# Reshaping a minibinder against a short-chain dehydrogenase

The surface this binder covers is largely hydrophobic: an exposed β-strand, with helices on either side that offer leucine, valine, isoleucine and methionine side chains. It belongs to a short-chain dehydrogenase from a Deltaproteobacteria bacterium.

Target sequence: MDLENKVALVTGAGVRIGQAVAVKMGQLGMRLVIHYHHSEEGAKQTIQRLPGKKSRHLVLQADLKDVSAIKELVHKAEKQVGPVSVLVNNAAEFFPTPLFSATEEEWDHLLALNLKAPFFLSQALGENMKSSGEGKISIW

The starting 79-residue minibinder: SAEEIVKAVIDVLRERAKEKGLEEEFEQSAKIAEEKIKEFEEESDDEEFLAIFVTDGGLKLIVYRSPDFIIITIFASFQ

Predicted starting complex, target first:
Amino acid sequence: MDLENKVALVTGAGVRIGQAVAVKMGQLGMRLVIHYHHSEEGAKQTIQRLPGKKSRHLVLQADLKDVSAIKELVHKAEKQVGPVSVLVNNAAEFFPTPLFSATEEEWDHLLALNLKAPFFLSQALGENMKSSGEGKISIW
Amino acid sequence: SAEEIVKAVIDVLRERAKEKGLEEEFEQSAKIAEEKIKEFEEESDDEEFLAIFVTDGGLKLIVYRSPDFIIITIFASFQ
């Protein structure tokens, strides 16, 4: 796949790793959808670091713990900049959950952001992902 | 290509690992992942593949490639 002018969606692109990944994708010639939830100023910094005109890129806010917000995020991205060819699931949170004091709310929060959101983002992008071809799965 | 995207993501994670003093542990894992993604892309031609990397060096990625999409999920321990 030639990456030039293809669209990349990077989640959590207002924070260090997500910002750097978005910048790298921009250096490859891609159009960026920069997602953030709370880090609006970080997302503004990310778009300033992208090569070319800022108007070719998109900044979108979404709470990825909400599946309907995930679907709307993907819909807005595809409507405004075109089909997304690359998804980088980077949005995550990590905080201690000691065995004897962790709450259900902490558990749900971590899983919603670290597992559920990547799944439903992938599902929303991959409505046409079904292919009859063979593939390989490898774990290292 | 998935190789180009994975390399770009790994390069970002490598710089983070360097900042954390974990460069040597990370680099062993990164080399393996880059080599395997290249092999998978060559072997899979235009077919789908799914590669999961879970390493002690802090590199944790899921890479999915289809004819139309590349999906990377980062489970970085450096964040």
């Amino acid at each position: 796949m030639d990456l030039e002018n293809k669209v990349a969606l990077v989640t959590g692109a207002g924070v260090r790793i997500g910002q750097a990944v978005a910048v790298k994708m921009g250096q490859l010639g891609m159009r960026l959808v920069i997602h953030y939830h709370h880090s609006e100023e970080g997302a503004k910094q990310t778009i300033q670091r992208l090569p070319g005109k800022k108007s070719r890129h998109l900044v979108l806010q979404a709470d990825l713990k909400d599946v309907s917000a995930i679907k709307e995020l993907v819909h807005k991205a595809e409507k405004q900049v075109g089909p997304v060819s690359v998804l980088v699931n980077n949005a995550a949170e990590f905080f201690p959950t000691p065995l004897f004091s962790a709450t259900e709310e902490e558990w749900d929060h971590l899983l919603a952001l670290n597992l559920k959101a990547p799944f439903f983002l992938s599902q929303a992008l991959g409505e046409n992902m079904k292919s009859s071809g063979e593939g390989k799965i490898s774990i290292w | 290509s998935a190789e180009e995207i994975v390399k770009a993501v790994i390069d970002v994670l490598r710089e983070r690992a360097k900042e954390k003093g974990l460069e040597e542990e990370f680099e062993q894992s990164a080399k393996i992942a880059e080599e395997k993604i290249k092999e998978f892309e060559e072997e899979s031609d235009d077919e789908e593949f799914l590669a999961i990397f879970v390493t002690d060096g802090g590199l944790k990625l899921i890479v999915y490639r289809s004819p139309d999409f590349i999906i990377i999920t980062i489970f970085a321990s450096f964040q």

In the starting model, the binder's third strand paired with the target's strand around Leu87 and Asn89, while its first helix lay across the target helix running through Ile17 and Met25. Its first strand also paired with the target's C-terminal end.

A script chose the substitutions, all of them in the binder, and each variant was built on the current lead. The structures and outcomes here are model predictions, with no experimental testing behind them.

## I5M/K36V/I70Q

Ile5, in the binder's first helix, packed against target Leu3, Met25 and Val86. Lys36, in the second helix, touched target Trp140. Ile70, in the third strand, touched target Met1 and formed backbone hydrogen bonds with Ser85 and Leu87.

Against the starting design, this variant lost heavily on predicted affinity. No reliable pose emerged, so the contacts could not explain why. Polar glutamine may have been a poor replacement for a β-branched residue in the paired strand.

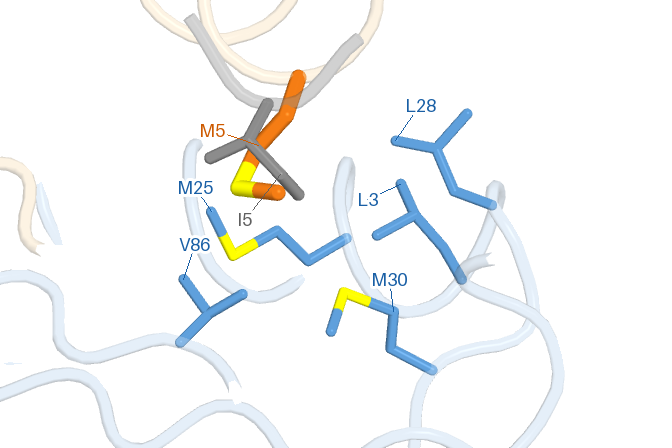
I5M beside target Leu3, Met25 and Val86, with the old side chain gray, the new one orange and target residues blue. Each close-up shows one of several predicted models, with close polar atoms joined by dashes; only those that persist from model to model count as bonds in the text.

## I5L/F75R

Ile5 was again replaced in its hydrophobic pocket, along with Phe75, which rested on target Leu115 from the third strand.

With these substitutions, the starting design was outperformed in predicted binding, and the variant became the current lead. Leu5 kept the same partners. Arg75 hydrogen-bonded to the backbone of target Asn89 and Asn114 and packed against Ala92, Phe94 and Asn114. Arginine can lay its stem on nonpolar groups while its tip reaches backbone oxygens, but a better-fitting leucine could equally have supplied the gain.

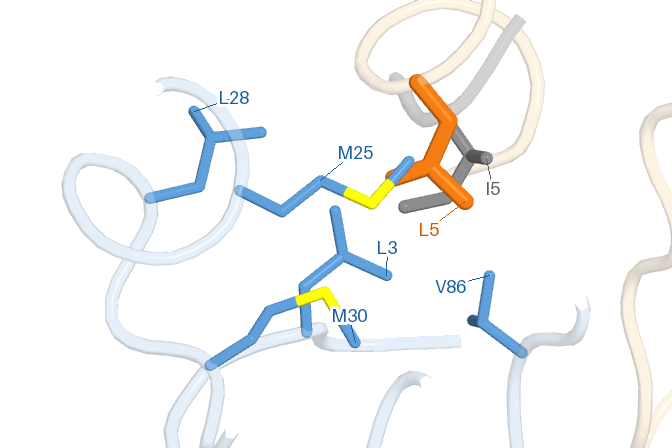
I5L among target Leu3, Met25, Leu28, Met30 and Val86.

## E4Q/I70S/R75L

Glu4, in the first helix, leaned on target Leu3. Ile70 touched target Met1, and Arg75 held its new hydrogen bonds.

This combination tended to worsen predicted binding. Gln4 still met Leu3, and Ser70 preserved the strand pairing but lost Met1. Leu75 only grazed target Phe94 and Asn114. Lost packing at 70 was a plausible cause, though the change at 75 could not be separated from it.

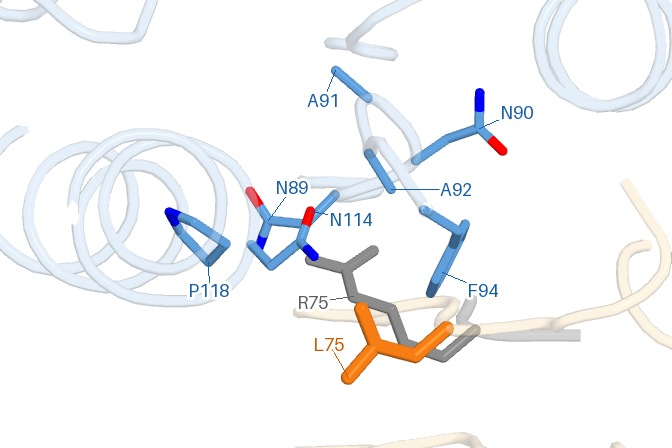
R75L near target Asn89, Ala92, Phe94 and Asn114.

## D11E/F69M

Asp11, in the first helix, barely reached target Lys24. Phe69, in the third strand, lay on target Val84, Ser85 and Leu125.

The sequence containing both was predicted to bind about as tightly as the current lead, which stayed. The longer Glu11 packed against Lys24, while Met69 retained only Leu125. The aromatic ring appeared dispensable.

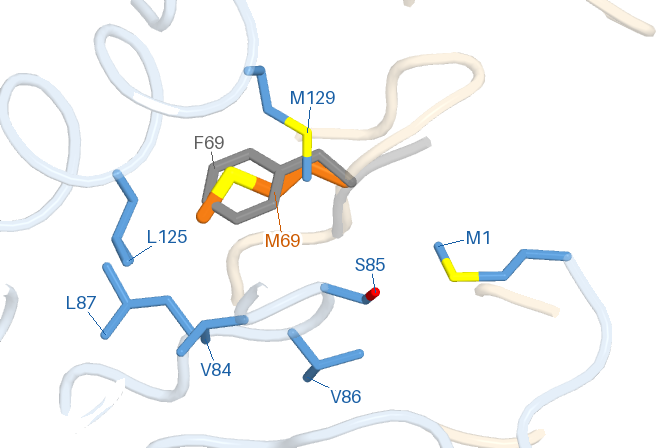
F69M near target Val84, Ser85 and Leu125.

## E4K/L5G/T73A

Glu4 touched target Leu3, and Leu5 filled the neighboring pocket. Thr73, in the third strand, packed on and hydrogen-bonded to target Asn89.

What these substitutions produced was much weaker predicted binding. All three new residues made only glancing contact. Glycine leaves a pocket empty and destabilizes helices, while alanine lacks threonine's hydroxyl, so both could have contributed.

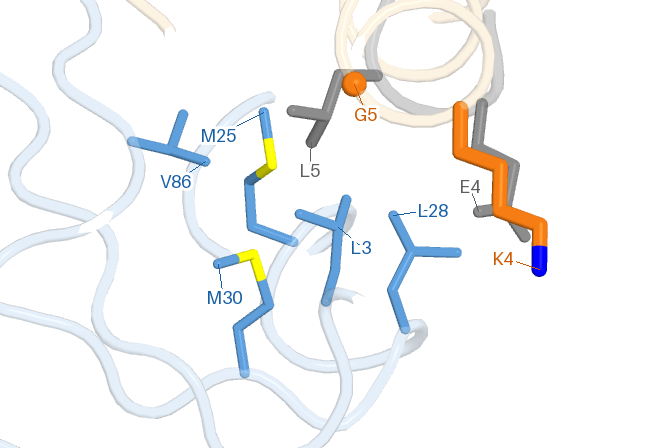
L5G and E4K near target Leu3, Met25, Leu28 and Val86.

## F69M/R75I

The Phe69 ring, over target Val84, Ser85 and Leu125, was exchanged together with Arg75, the partner of target Asn89 and Asn114.

Here, predicted binding stayed roughly where it was. Met69 touched Leu125, and Ile75 made no lasting contact. Losing arginine's network so cheaply suggested that it was not essential, and that Leu5 may have mattered more in the earlier gain.

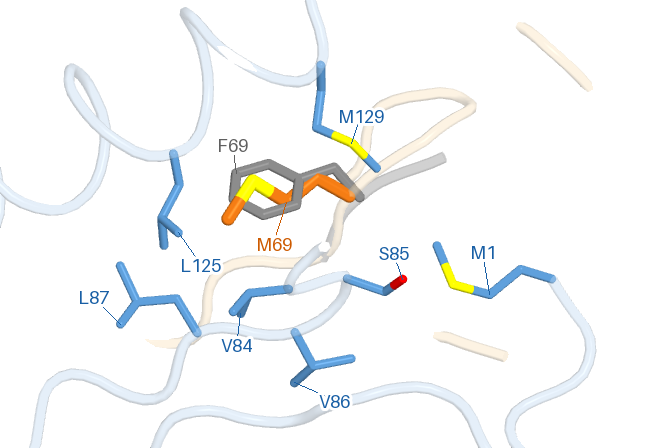
F69M with target Val84, Ser85, Leu87, Leu125 and Met129.

## V12I/I71V

Val12, in the first helix, nestled among target Ile17, Ala20, Val21 and Lys24. Ile71, in the third strand, packed on target Leu87.

Against the current lead, the variant roughly tied on predicted affinity. Ile12 kept its partners except Ile17, and Val71 still met Leu87. Both swaps preserved a branched hydrophobic side chain, which probably explained the tolerance.

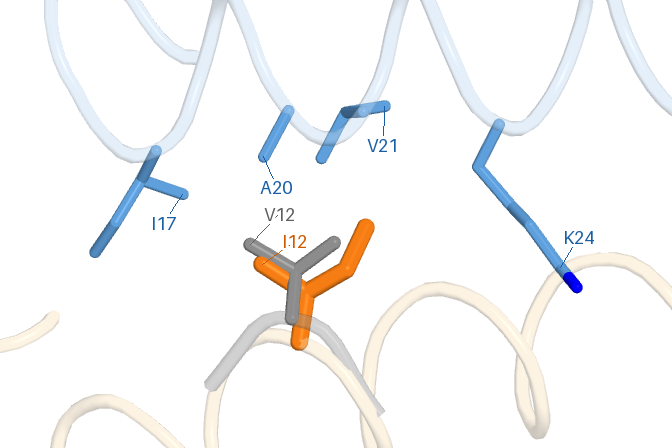
V12I facing target Ile17, Ala20, Val21 and Lys24.

## P67T/T73R/Q79L

Pro67, in a binder loop, brushed target Met1. Thr73 bonded to target Asn89, and the terminal Gln79 rested on target Phe94.

With these changes, the current lead remained the better predicted binder. Arg73 reached target Pro118 and the backbone of Asn114 and Trp140, but the hydrogen bonds to Asn89 from both 73 and 75 disappeared. Thr67 had no stable contact, and Leu79 left Phe94. The large arginine may have disturbed its neighbor, offsetting its own new bonds.

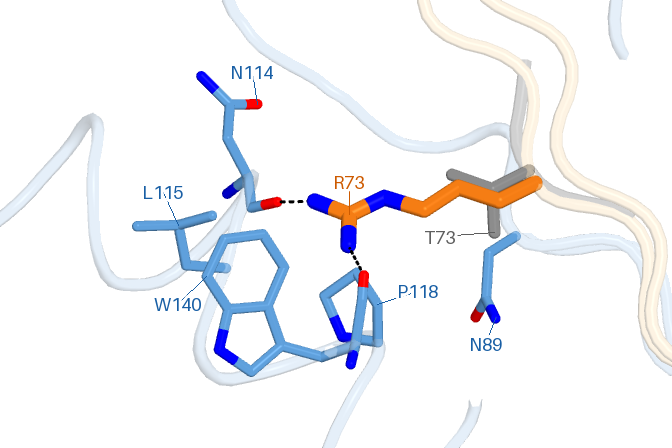
T73R among target Asn89, Asn114, Pro118 and Trp140.

## V12S/I72Y

Val12 sat against the target helix around Val21, and Ile72 paired its backbone with target Leu87 and Asn89 in the middle of the third strand.

This pair worsened predicted binding sharply, and the model found no dependable pose. Serine would put a hydroxyl on a nonpolar patch, and tyrosine might crowd the paired strands, but neither idea could be checked against contacts.

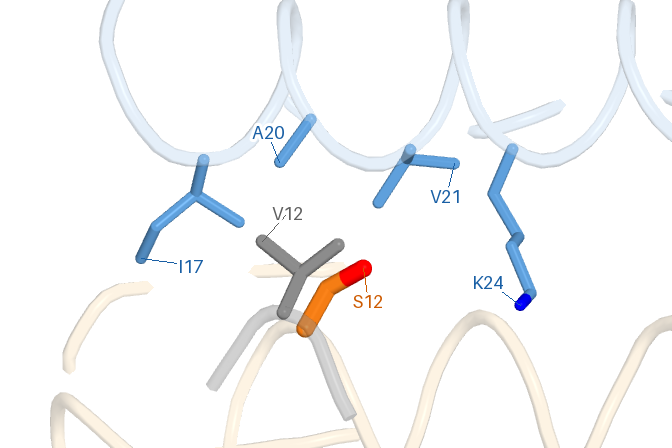
V12S with target Ile17, Ala20, Val21 and Lys24.

## L13F/R16A/D68Y

In the first helix, Leu13 packed on target Ile17, and the binder's Arg16 sat near the target's own Arg16. Asp68, in a loop, skimmed target Met1, Ser85 and Met129.

The resulting sequence bound with essentially unchanged tightness in the model. Phe13 kept Ile17, Ala16 removed the like-charge pairing, and Tyr68 packed on Met129. Any benefit may have been canceled by losses elsewhere, including binder Val9's contact with target Val21.

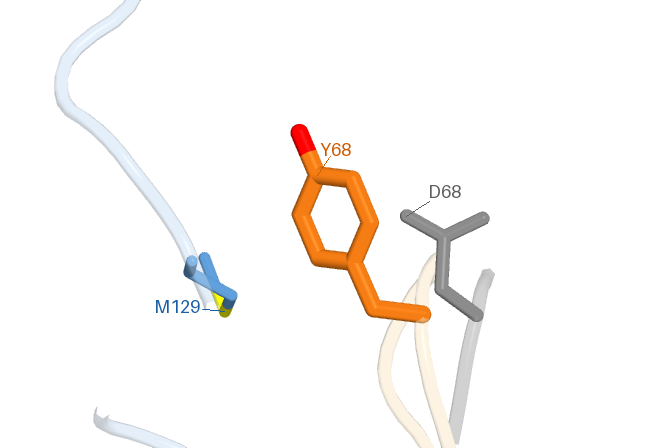
D68Y beside target Met129.

## E4D/Y64F/I71T

Glu4 touched target Leu3 and Ile71 touched target Leu87, while Tyr64, in the second strand, had no consistent partner.

These substitutions produced practically unaltered predicted binding. Asp4 barely reached the target, and Phe64 remained out of contact. Thr71 still packed on Leu87, so a smaller β-branched residue seemed sufficient there.

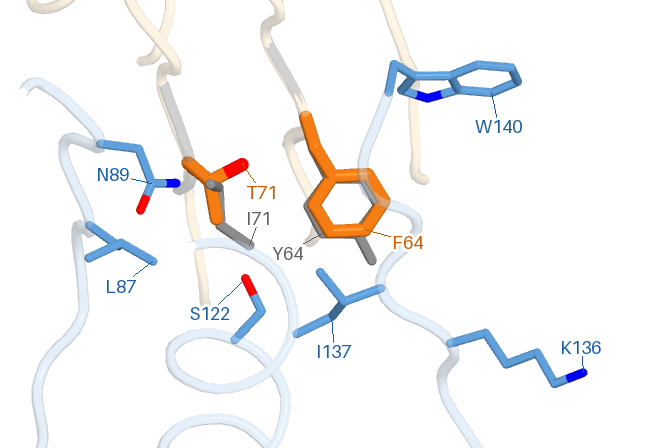
I71T and Y64F with target Leu87, Asn89, Ser122 and Trp140.

## V12A/I71F

Val12 covered target Ile17, Ala20, Val21 and Lys24, and Ile71 lay on target Leu87.

For this pair, predicted binding got worse. Ala12 reached only Ala20 and Val21. Phe71 added target Ser122, and binder Glu15 gained a salt bridge with target Lys24, without rescuing the variant. Too little bulk at 12 would fit the serine and isoleucine results, although the ring at 71 might also have hurt.

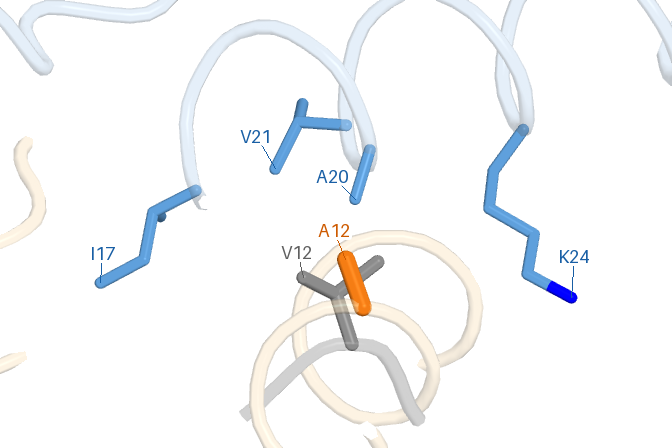
V12A opposite target Ile17, Ala20, Val21 and Lys24.

## V9L/L13R/D68N

Val9 and Leu13, a turn apart in the first helix, packed on target Val21 and Ile17 respectively. Asp68 lightly touched target Met1, Ser85 and Met129.

Against the current lead, this variant lost badly on predicted affinity. Leu9 kept Val21, and Asn68 stayed peripheral. Arg13 barely met Ile17, and binder Val12 lost that contact too. A positive charge on this hydrophobic spot, next to the target's Arg16, was the likeliest culprit.

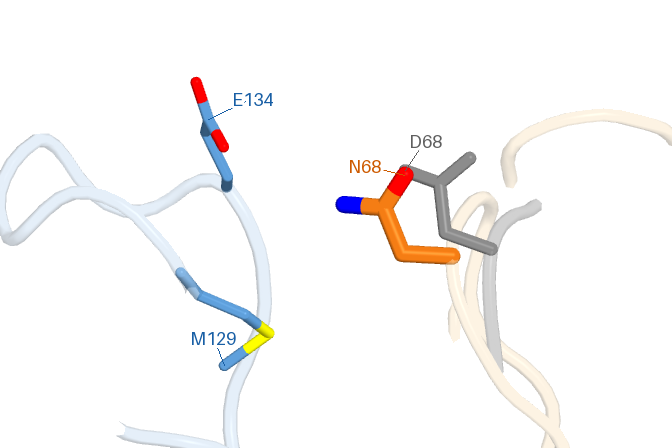
D68N near target Met129 and Glu134.

## E4K/T73N/R75N

Glu4 rested on target Leu3, while Thr73 and Arg75 both hydrogen-bonded to target Asn89.

With these substitutions, the current lead was roughly matched in predicted binding. Lys4 packed on Leu3, Asn73 kept the bond to Asn89, and Asn75 touched only target Phe94. Unlike alanine or arginine, asparagine apparently reproduced threonine's role. The tie also made E4K an unlikely cause of the loss with L5G/T73A.

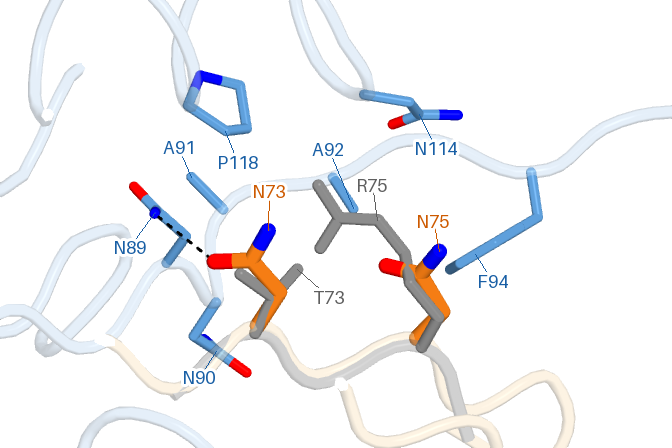
R75N and T73N near target Asn89, Phe94 and Asn114.

## I70L/I74L

Both isoleucines belonged to the paired third strand, with Ile70 touching target Met1 and Ile74 touching target Val88.

The double swap tended to weaken predicted binding. The backbone hydrogen bonds survived, but Leu70 moved its packing to target Val86 and Leu74 to target Asn90. Binder Val9 and Val12 also lost contacts with the target helix. Leucine favors strands less than isoleucine does, and its different branching may have unsettled the fit.

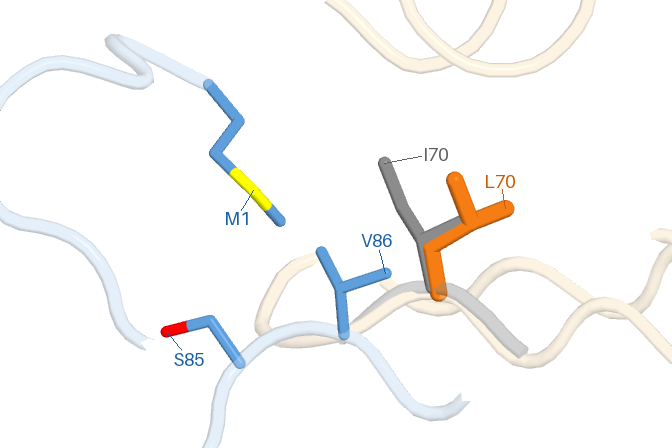
I70L near target Met1, Ser85 and Val86.

## L50E/F69M/S77A

In the current lead, neither Leu50 in the first strand nor Ser77 near the C-terminus held a persistent target contact. Phe69 covered target Val84, Ser85 and Leu125.

The sequence containing these changes was predicted to bind more tightly and became the current lead. Met69 packed on Leu125, while Glu50 and Ala77 remained without steady partners, so the contacts did not explain the gain. F69M had appeared in two ties, hinting that the other substitutions, or the combination, mattered.

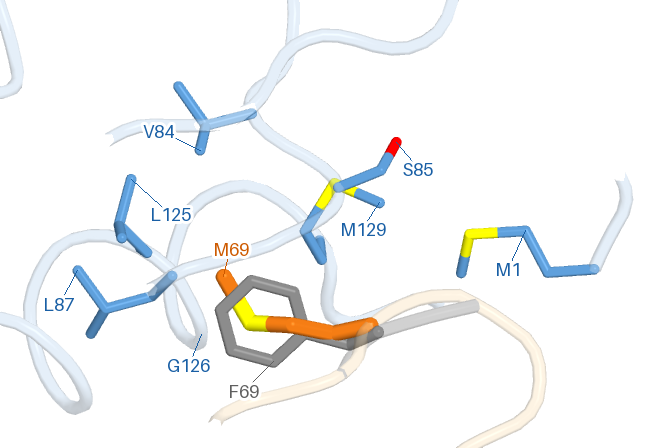
F69M near target Val84, Ser85, Leu125 and Met129.

## F40M/D68N

Phe40, in the second helix, had no regular target contact in the new lead, and Asp68 packed on target Met129.

The pair produced no clear change in predicted binding. Met40 stayed out of contact and Asn68 kept Met129. Binder Glu50 gained hydrogen bonds to target Ser138 without evident benefit. The charge at 68 seemed unimportant.

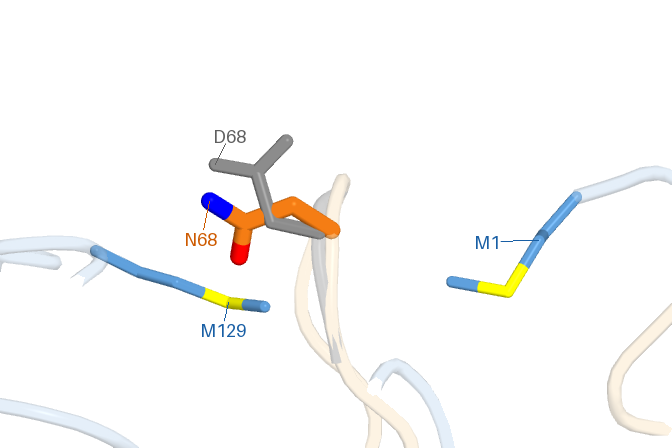
D68N with target Met1 and Met129.

## P67V/M69D/I74L

Pro67 grazed target Met1, Met69 packed on target Leu125, and Ile74 packed on target Val88.

Predicted binding got much worse with this set. Val67 made no lasting contact, and Leu74 again lost Val88. Asp69 left Leu125 for target Ser85 and Met129. A carboxylate is costly to bury among hydrophobic residues, which probably added to any penalty at 74.

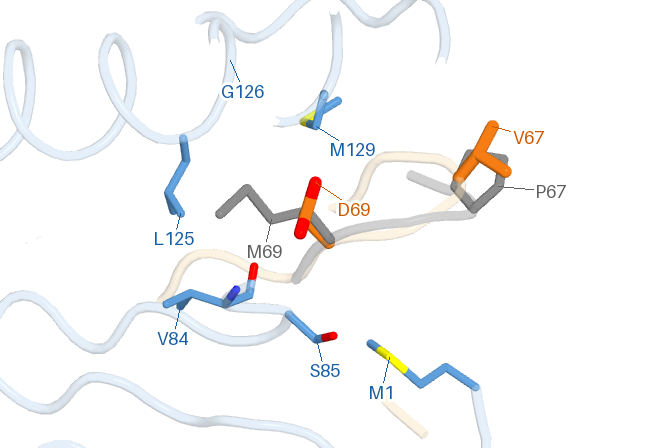
M69D and P67V near target Met1, Ser85, Leu125 and Met129.

## V9L/R16M

Val9 now only skimmed target Val21 and Met25, while the binder's Arg16 packed on the target's Arg16 and Ile17.

Against the current lead, the variant about tied on predicted affinity and was not kept. Leu9 gained Val21 as binder Val12 lost it, suggesting a simple trade. Met16 retained arginine's partners. With V9L and D68N each now tolerated, L13R looked still more responsible for the earlier loss.

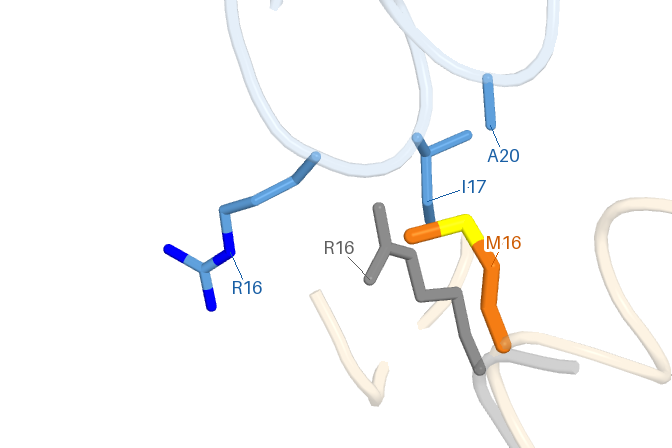
R16M near target Arg16, Ile17 and Ala20.

## The final design

The best design overall came from L50E/F69M/S77A, built on I5L/F75R. It was predicted to bind better than the start, with a confidently modeled interface.

Final sequence: SAEELVKAVIDVLRERAKEKGLEEEFEQSAKIAEEKIKEFEEESDDEEFEAIFVTDGGLKLIVYRSPDMIIITIRAAFQ

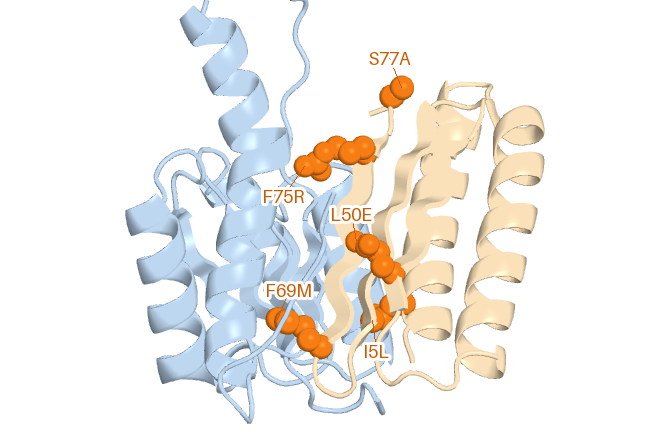
The final complex, with the target pale blue, the binder pale orange and the substituted side chains as orange spheres.

## What this target wants

Because substitutions always came in groups, these preferences are inferences. The predictions favored a binder strand, positions 70 to 74, paired with target Ser85, Leu87 and Asn89. Isoleucine suited 70, 72 and 74, and every variant replacing one of them fell behind. Position 71 accepted smaller β-branched residues, and 73 did best with a compact hydrogen-bonding partner for target Asn89, either threonine or asparagine. Position 69 favored methionine or phenylalanine against target Leu125.

On the binder's first helix, the predictions favored leucine at 5 in the pocket formed by target Leu3, Met25 and Val86, valine or isoleucine at 12 over target Ala20 and Val21, and leucine or phenylalanine at 13 against target Ile17. Positions 4, 16, 68 and 75 were more forgiving.

The modeled results argued against shrinking the side chains at 5 and 12, placing charges at 13 or 69, and adding bulk at 72 or 73.